Client: A phenylalanine on a loop of my target, a transmembrane protein from Pseudomonadota, meets the first and third helices of my 63-residue minibinder.

The target is: MNAAQDSDWVEDVLHFWFEELEARDWFSKNAAVDAEIEKRFGALHEYHSDKDAADFLGSFKEALAAIILFDQFSRNLFRGNPLSFASDPLGLALARAMVAKGWDDDLAPEQRIFAYLPLEHSEDLADQNTAVGLIAALGNAEFTRYAKAHRNVIARFGRFPHRNEVLGRISTPEEQAYLRKPGSGF

The starting binder is: MTKKEILEILREARELVEFEPGLEWAEERITSIIERVDNGGDDTQLTKSEWMIVFFIFWFFDN

Predicted structure:
């Protein structure tokens, strides 16, 4: 576990996500990527998961690696399990701190998108507004429209209804209708 | 990845995004990508930008 505490884990996470993987590997239908993340980073995730955001603010690279670990790898490690979302508050705190420190200015455009995704994952409308503004400033109209679609869900329901089953939350009738929208029975 | 596997992924993505308010553009983009792949050779692959669209659609509904 000493390697899990060293700066090597920061470079290992960033190299894996941005250089070893390609964009096709980021979508949720890739079980081989999930298995590789568990093999290489499962112990790392467990070791760091009860720490505070402040523990990862030694550099912008450390903060970004922690965001990837808690916002992205959590979902790869724990699909279909509430643990997929358990580290979201930590990822969110890191994203807020990155922005407050201006550290997102030091990121490449692709890295910047992933640094902002914890805000887009938030069930807080203010965080959603922040995500839309930051993503819009990147100048990609498609990413901006995608961010606005996330905000629309939170504005409408106050939460992401797609998480209800996994989190054991009872869906409202309006949420049930949304989840059953035309085409859902393909 | 085979053309058949790619088309299956694209059809799943299109079905997920169909009728989602605010994502009509994504349904149109996936439909156009399906046409390109379906008309291409057996070794046709998606571009990086096309995979990003697929990623964001699945991300929207699963994460």
């Amino acid at each position: 576990m000493n390697a899990a505490q060293d700066s090597d884990w920061v470079e290992d996470v960033l190299h894996f996500w941005f250089e070893e993987l390609e964009a096709r590997d980021w979508f949720s239908k890739n079980a081989a990527v999930d298995a590789e993340i568990e093999k290489r980073f499962g112990a790392l995730h467990e070791y760091h998961s009860d720490k505070d955001a402040a523990d990862f603010l030694g550099s912008f690279k450390e903060a970004l690696a922690a965001i990837i670990l808690f916002d992205q790898f959590s979902r790869n490690l724990f699909r279909g399990n509430p643990l997929s979302f358990a580290s979201d508050p930590l990822g969110l705190a890191l994203a807020r701190a990155m922005v407050a420190k201006g550290w997102d200015d030091d990121l490449a455009p692709e890295q910047r998108i992933f640094a902002y995704l914890p805000l887009e994952h938030s069930e807080d409308l203010a965080d959603q507004n922040t995500a839309v503004g930051l993503i819009a400033a990147l100048g990609n109209a498609e990413f901006t429209r995608y961010a606005k679609a996330h905000r629309n869900v939170i504005a409408r329901f106050g939460r992401f209804p797609h998480r209800n089953e996994v989190l054991g939350r009872i869906s409202t009738p309006e949420e049930q209708a949304y989840l059953r929208k035309p085409g859902s029975g393909f | 990845m085979t053309k058949k596997e790619i088309l299956e992924i694209l059809r799943e993505a299109r079905e997920l995004v169909e009728f989602e308010p605010g994502l009509e553009w994504a349904e149109e983009r996936i439909t156009s990508i399906i046409e390109r792949v379906d008309n291409g050779g057996d070794d046709t692959q998606l571009t990086k930008s096309e995979w990003m669209i697929v990623f964001f659609i699945f991300w929207f509904f699963d994460n």

Consultant: That is target F27. Every structure here, and every gain, loss or tie, is computed rather than measured. Each mutant is compared with the template, the best design so far.

Client: Which describes the F55A mutant: stronger than the template, or weaker?

Consultant: Neither; predicted binding is about equal. In helix 3, binder F55 rests against target W26, F27 and F114, while alanine reaches only F27. The contacts don't explain why that loss is tolerated. The template stays.

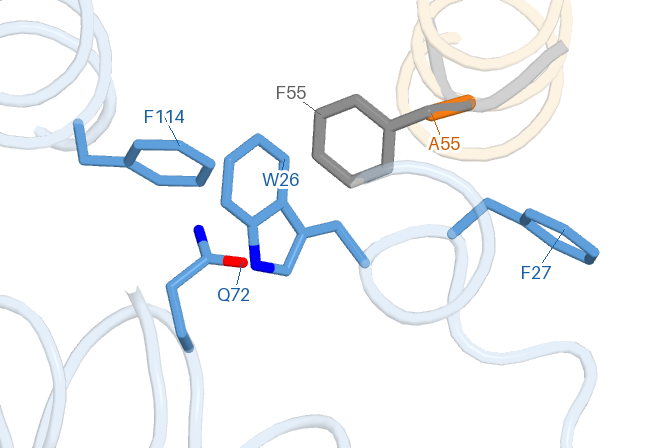
F55A beside target W26, F27 and F114, with the old side chain gray, the new one orange and target residues blue. These views use one predicted model apiece and draw its polar contacts as dashes; only those that persist from model to model count as bonds in the text.

Client: What does F56W do to affinity?

Consultant: Lowers it, in the prediction. Binder F56, in helix 3, lies against target F143 and Y146, and the mutant has no reliable pose. The larger ring may not fit there.

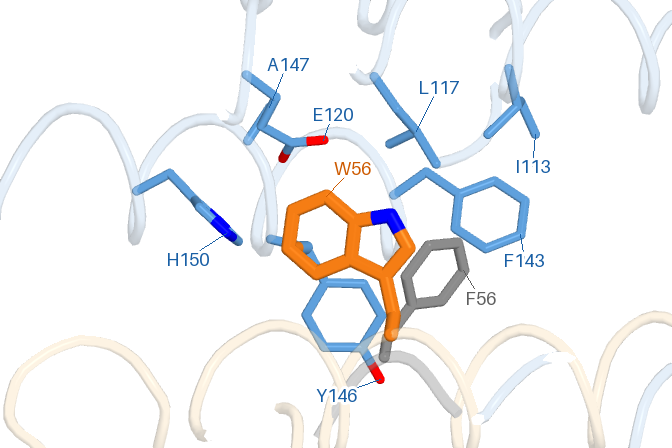
F56W among target L117, F143, Y146 and H150.

Client: Would ordering W51M give me a better binder?

Consultant: No, a worse one is predicted. Binder W51, also in helix 3, covers target A23, R24 and F27. The mutant can't be placed confidently, but a flexible chain plausibly replaces that broad ring poorly.

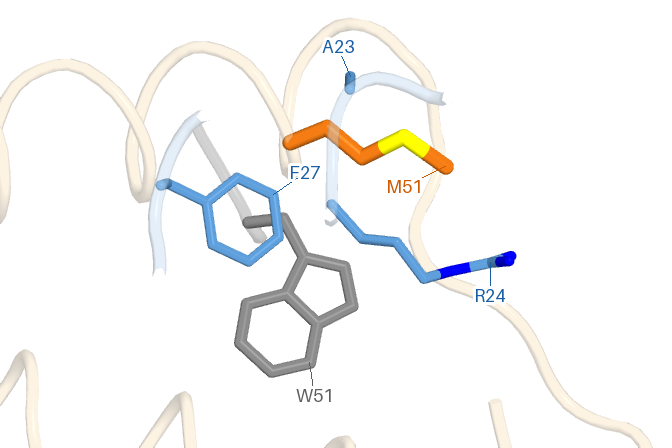
W51M beside target A23, R24 and F27.

Client: Hypothetically, would L23S make binding worse or better?

Consultant: Worse, as modelled. This binder loop leucine touches target Y146 and A149. Small, polar serine probably gives up that hydrophobic contact, though its pose is uncertain.

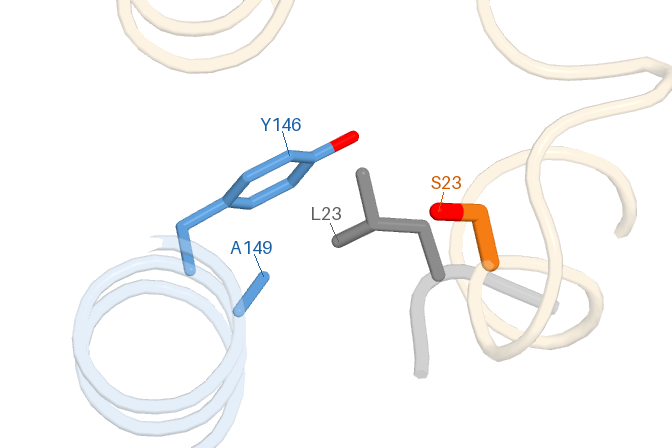
L23S next to target Y146 and A149.

Client: I need something at least as good as the template. Does I53T clear that bar?

Consultant: Yes, it is predicted to surpass it, and becomes the template. In helix 3, isoleucine only grazes target E142, and threonine only brushes Y146, which explains little. Elsewhere, hydrogen bonds appear from binder E18's backbone to target R180 and from binder N63 to target H121, while binder E20 loses its salt bridge to target K181.

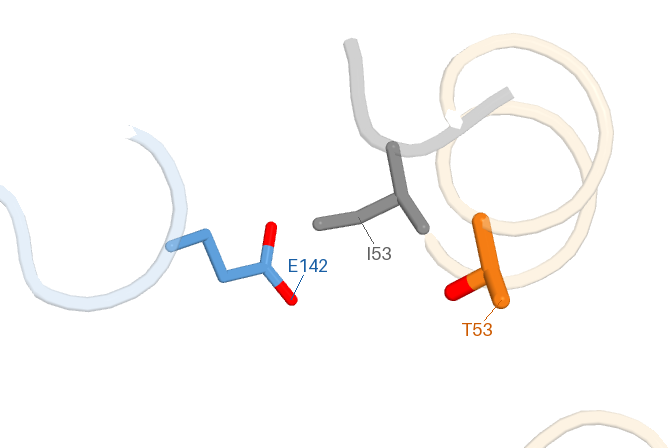
I53T near target E142.

Client: What's the likely effect of F60A?

Consultant: A large predicted loss in binding. Binder F60, in helix 3, sits against target Y146, A149 and H150. No dependable pose emerges for alanine, whose methyl group presumably leaves that surface uncovered.

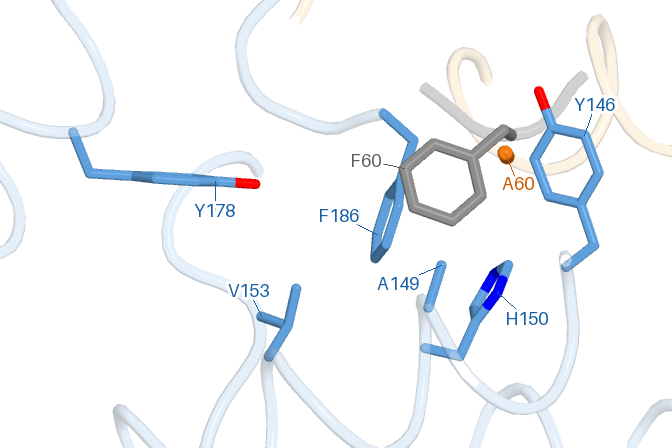
F60A among target Y146, A149, H150 and V153.

Client: Is the D62N mutant stronger or weaker than the template?

Consultant: Far weaker, by prediction. D62, in the binder's tail, forms a salt bridge with target K29. Asparagine is similar in size but neutral, so lost charge is the suspect, though the mutant's placement is unresolved.

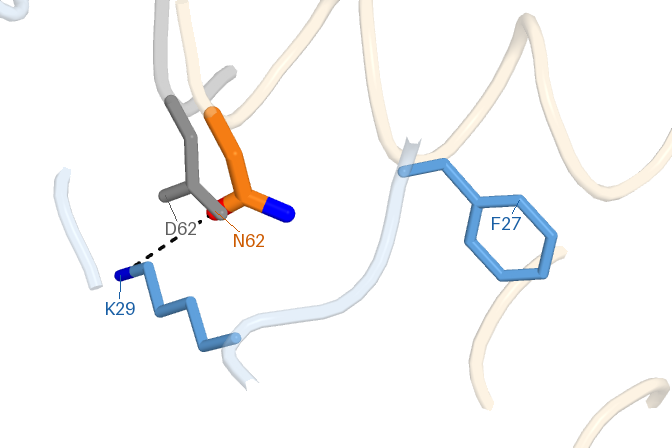
D62N near target F27 and K29.

Client: What does W25F do to affinity?

Consultant: Raises the computed affinity greatly, so the swap joins I53T in the template. In helix 2, tryptophan touches target E142, R145 and Y146; phenylalanine keeps R145 and Y146. Binder F19, A26 and W51 gain contact with target P182, Y146 and F27 respectively, although the hydrogen bonds gained with I53T disappear. The smaller ring may let the binder settle more snugly.

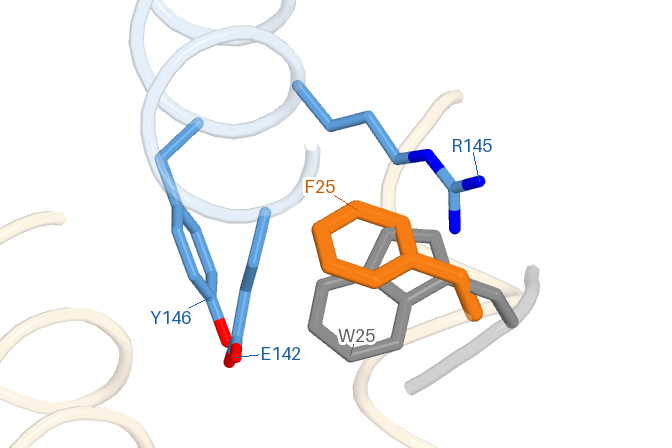
W25F beside target E142, R145 and Y146.

Client: Would ordering D38E get me a better binder?

Consultant: No, an equivalent one is expected, so the template stays. Neither acid makes lasting contact with the target from this helix 2 position.

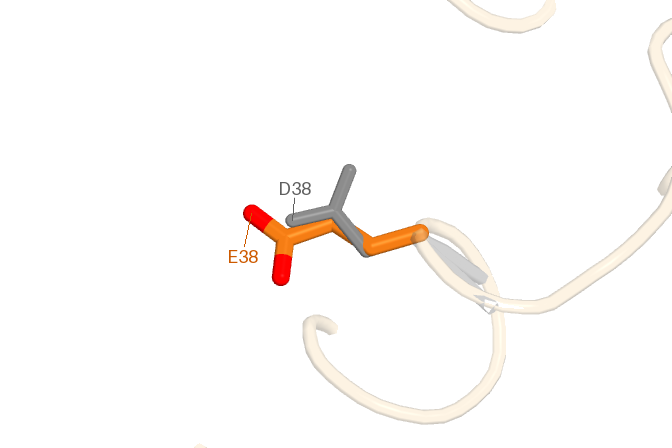
D38E, with no target residue close enough to draw.

Client: Would F25V make binding worse or better?

Consultant: Worse, in the model. Valine keeps target R145 but loses Y146, and the binder shifts, separating its I9, E12 and A26 from target F27, K29 and Y146 respectively. Phenylalanine seems the best fit here, with valine too short and tryptophan too bulky.

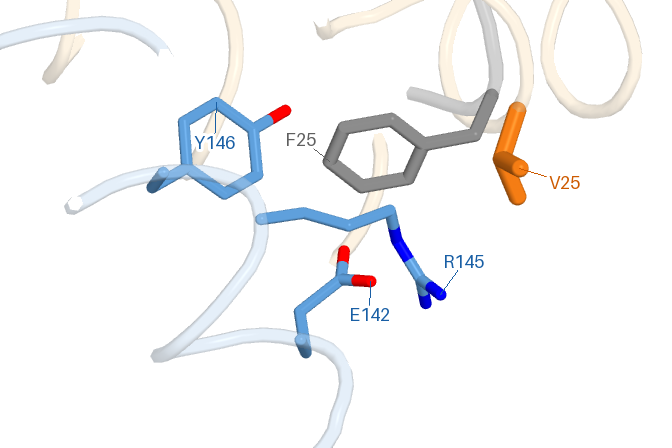
F25V against target E142, R145 and Y146.

Client: Does F60S at least match the template?

Consultant: No, it is predicted to fall far short. Phenylalanine contacts target A149, H150 and V153 in this template, whereas serine touches F186 instead. Together with the alanine mutant, that suggests this spot needs hydrophobic bulk.

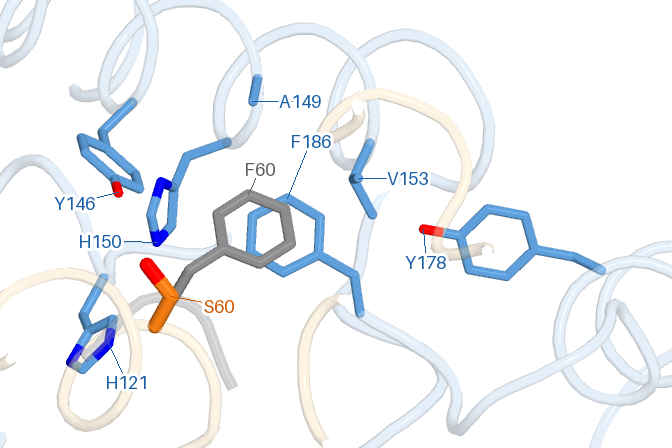
F60S among target A149, H150, V153 and F186.

Client: What should I expect from F55M?

Consultant: A predicted loss in binding. Phenylalanine here meets target W26, F114 and L117; methionine meets W26 and F27, and binder W59 loses its hydrogen bond to target H121. Since alanine is tolerated in the starting design, disturbance of neighbors is a likelier cause than the missing ring alone.

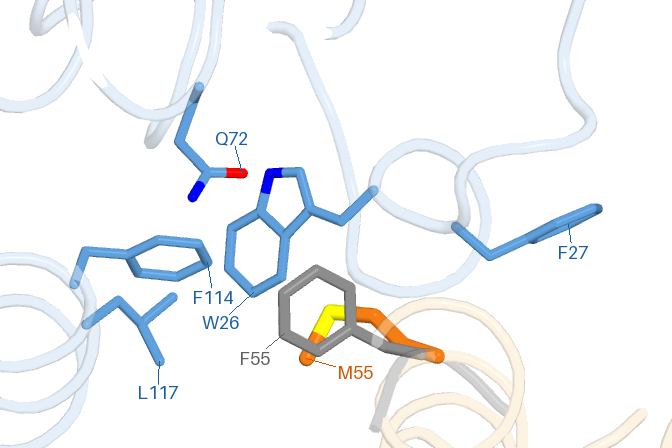
F55M beside target W26, F27, F114 and L117.

Client: Which is the W51Y mutant, a stronger binder or a weaker one?

Consultant: A weaker one, as computed. Tyrosine touches target A23, R24 and F27 just as tryptophan does, so the contacts don't account for the drop. With methionine also worse, the breadth of tryptophan's ring may matter.

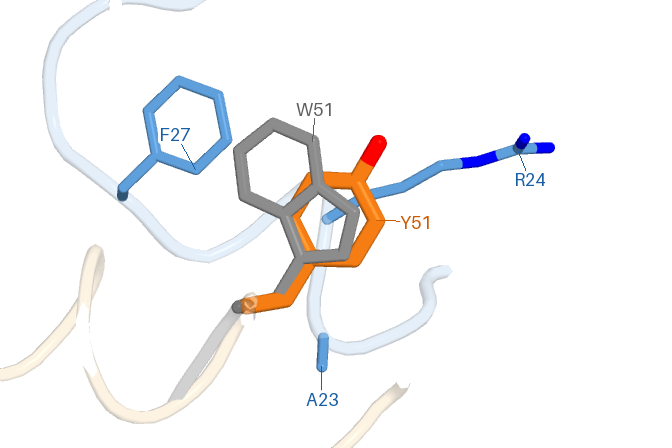
W51Y against target A23, R24 and F27.

Client: How does F56L affect affinity?

Consultant: It lowers predicted affinity sharply. Leucine still reaches target F143 and Y146, but binder K48 loses its salt bridge to target E110, and binder T53 its hydrogen bond to target E142. Given the tryptophan result, these aromatic neighbors seem to prefer a flat ring of phenylalanine's size.

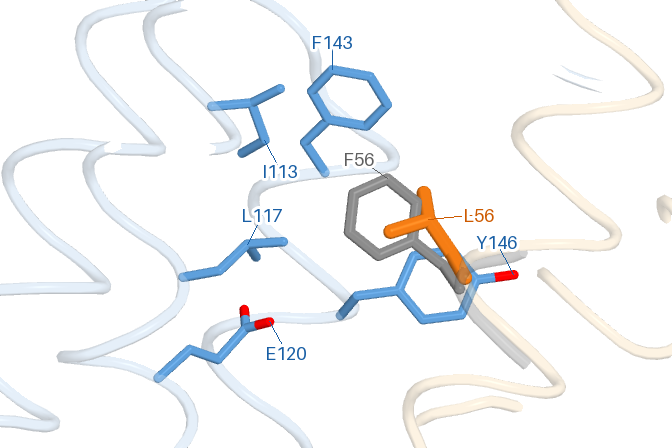
F56L among target I113, L117, F143 and Y146.

Client: Would ordering W59D improve on what I have?

Consultant: Yes, it is predicted to bind better, and becomes the template. In helix 3, tryptophan contacts target D71, Q72, R75, L117 and H121. Aspartate keeps the contact and hydrogen bond with H121, but sits near target E120, a like charge that should repel it. The gain may arise nearby, where binder D62 now hydrogen-bonds to target H162 and leans on R163.

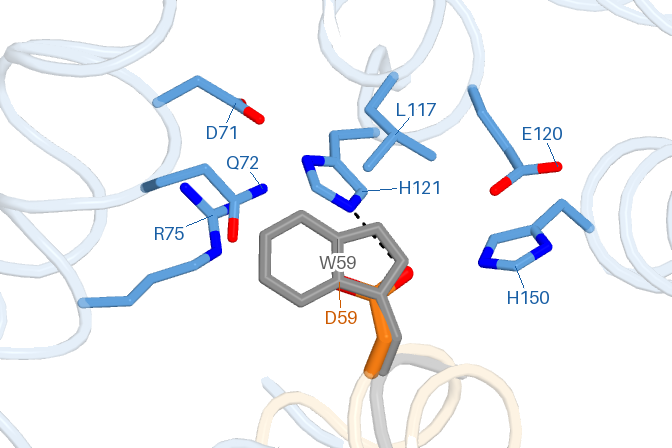
W59D among target D71, R75, L117, E120 and H121.

Client: Hypothetically, is binding worse or better with D62E?

Consultant: Neither, as modelled, so aspartate stays. Binder D62 now touches target F85 and H162 and forms a salt bridge with R163. Glutamate only skims target S28 and K29, but binder N63's backbone gains hydrogen bonds to target R75 and R163, perhaps compensating. Unlike asparagine on the earlier template, it also preserves the charge.

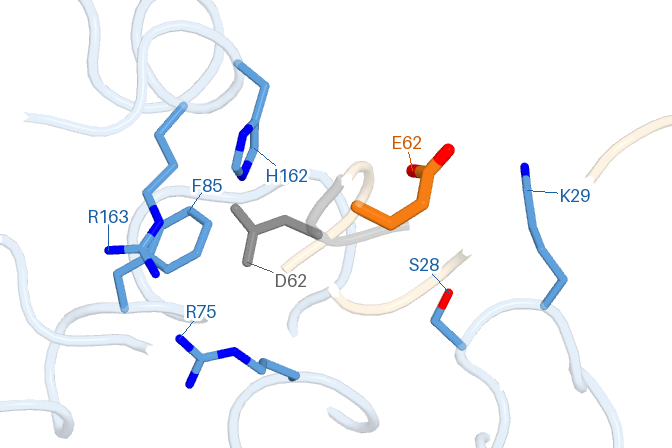
D62E near target S28, K29, F85, H162 and R163.

Client: Is the E20D mutant at least as good as the template?

Consultant: Yes, it matches it in the prediction, but isn't carried forward. This binder loop residue trades a hydrogen bond with target Y178 for a salt bridge with K181, possibly an even exchange.

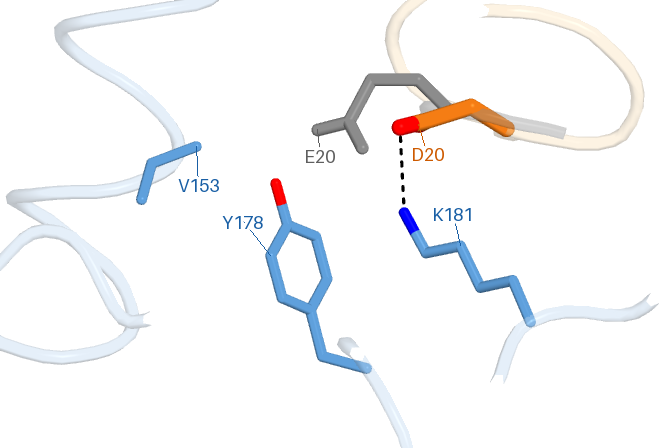
E20D near target Y178 and K181.

Client: Which design ranks highest overall?

Consultant: The one carrying I53T, W25F and W59D. It is predicted to bind far better than the start, with a confidently modelled interface.

Its sequence is: MTKKEILEILREARELVEFEPGLEFAEERITSIIERVDNGGDDTQLTKSEWMTVFFIFDFFDN

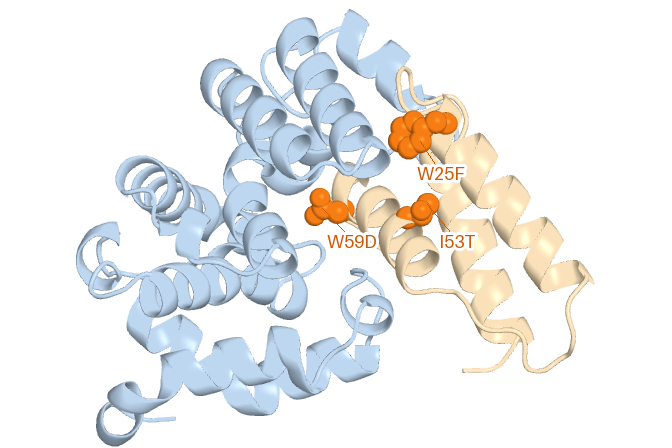
The whole final complex, target pale blue and binder pale orange, with side chains that differ from the start as orange spheres.

Client: So what does this target want from a binder?

Consultant: The predictions favor an aromatic face on binder helix 3: W51 over target A23, R24 and F27, F56 against target F143 and Y146, and F60 on target A149 and H150. Binder L23 and F25 add hydrophobic contact around target Y146. Fit seems to count for more than bulk, since phenylalanine outranks tryptophan at both 25 and 56.

They also favor polar side chains beside that face: threonine at 53, aspartate at 59 by target H121, and an acid at 62, where aspartate pairs with target R163. Either acid serves at binder positions 20 and 38. Position 55 accepts alanine, at least in the starting design, though methionine fares worse on a later template.

The swaps to avoid, by these predictions, are those that shrink binder L23, F25 or W51 and, above all, those that shrink F56 or F60 or remove the charge at 62.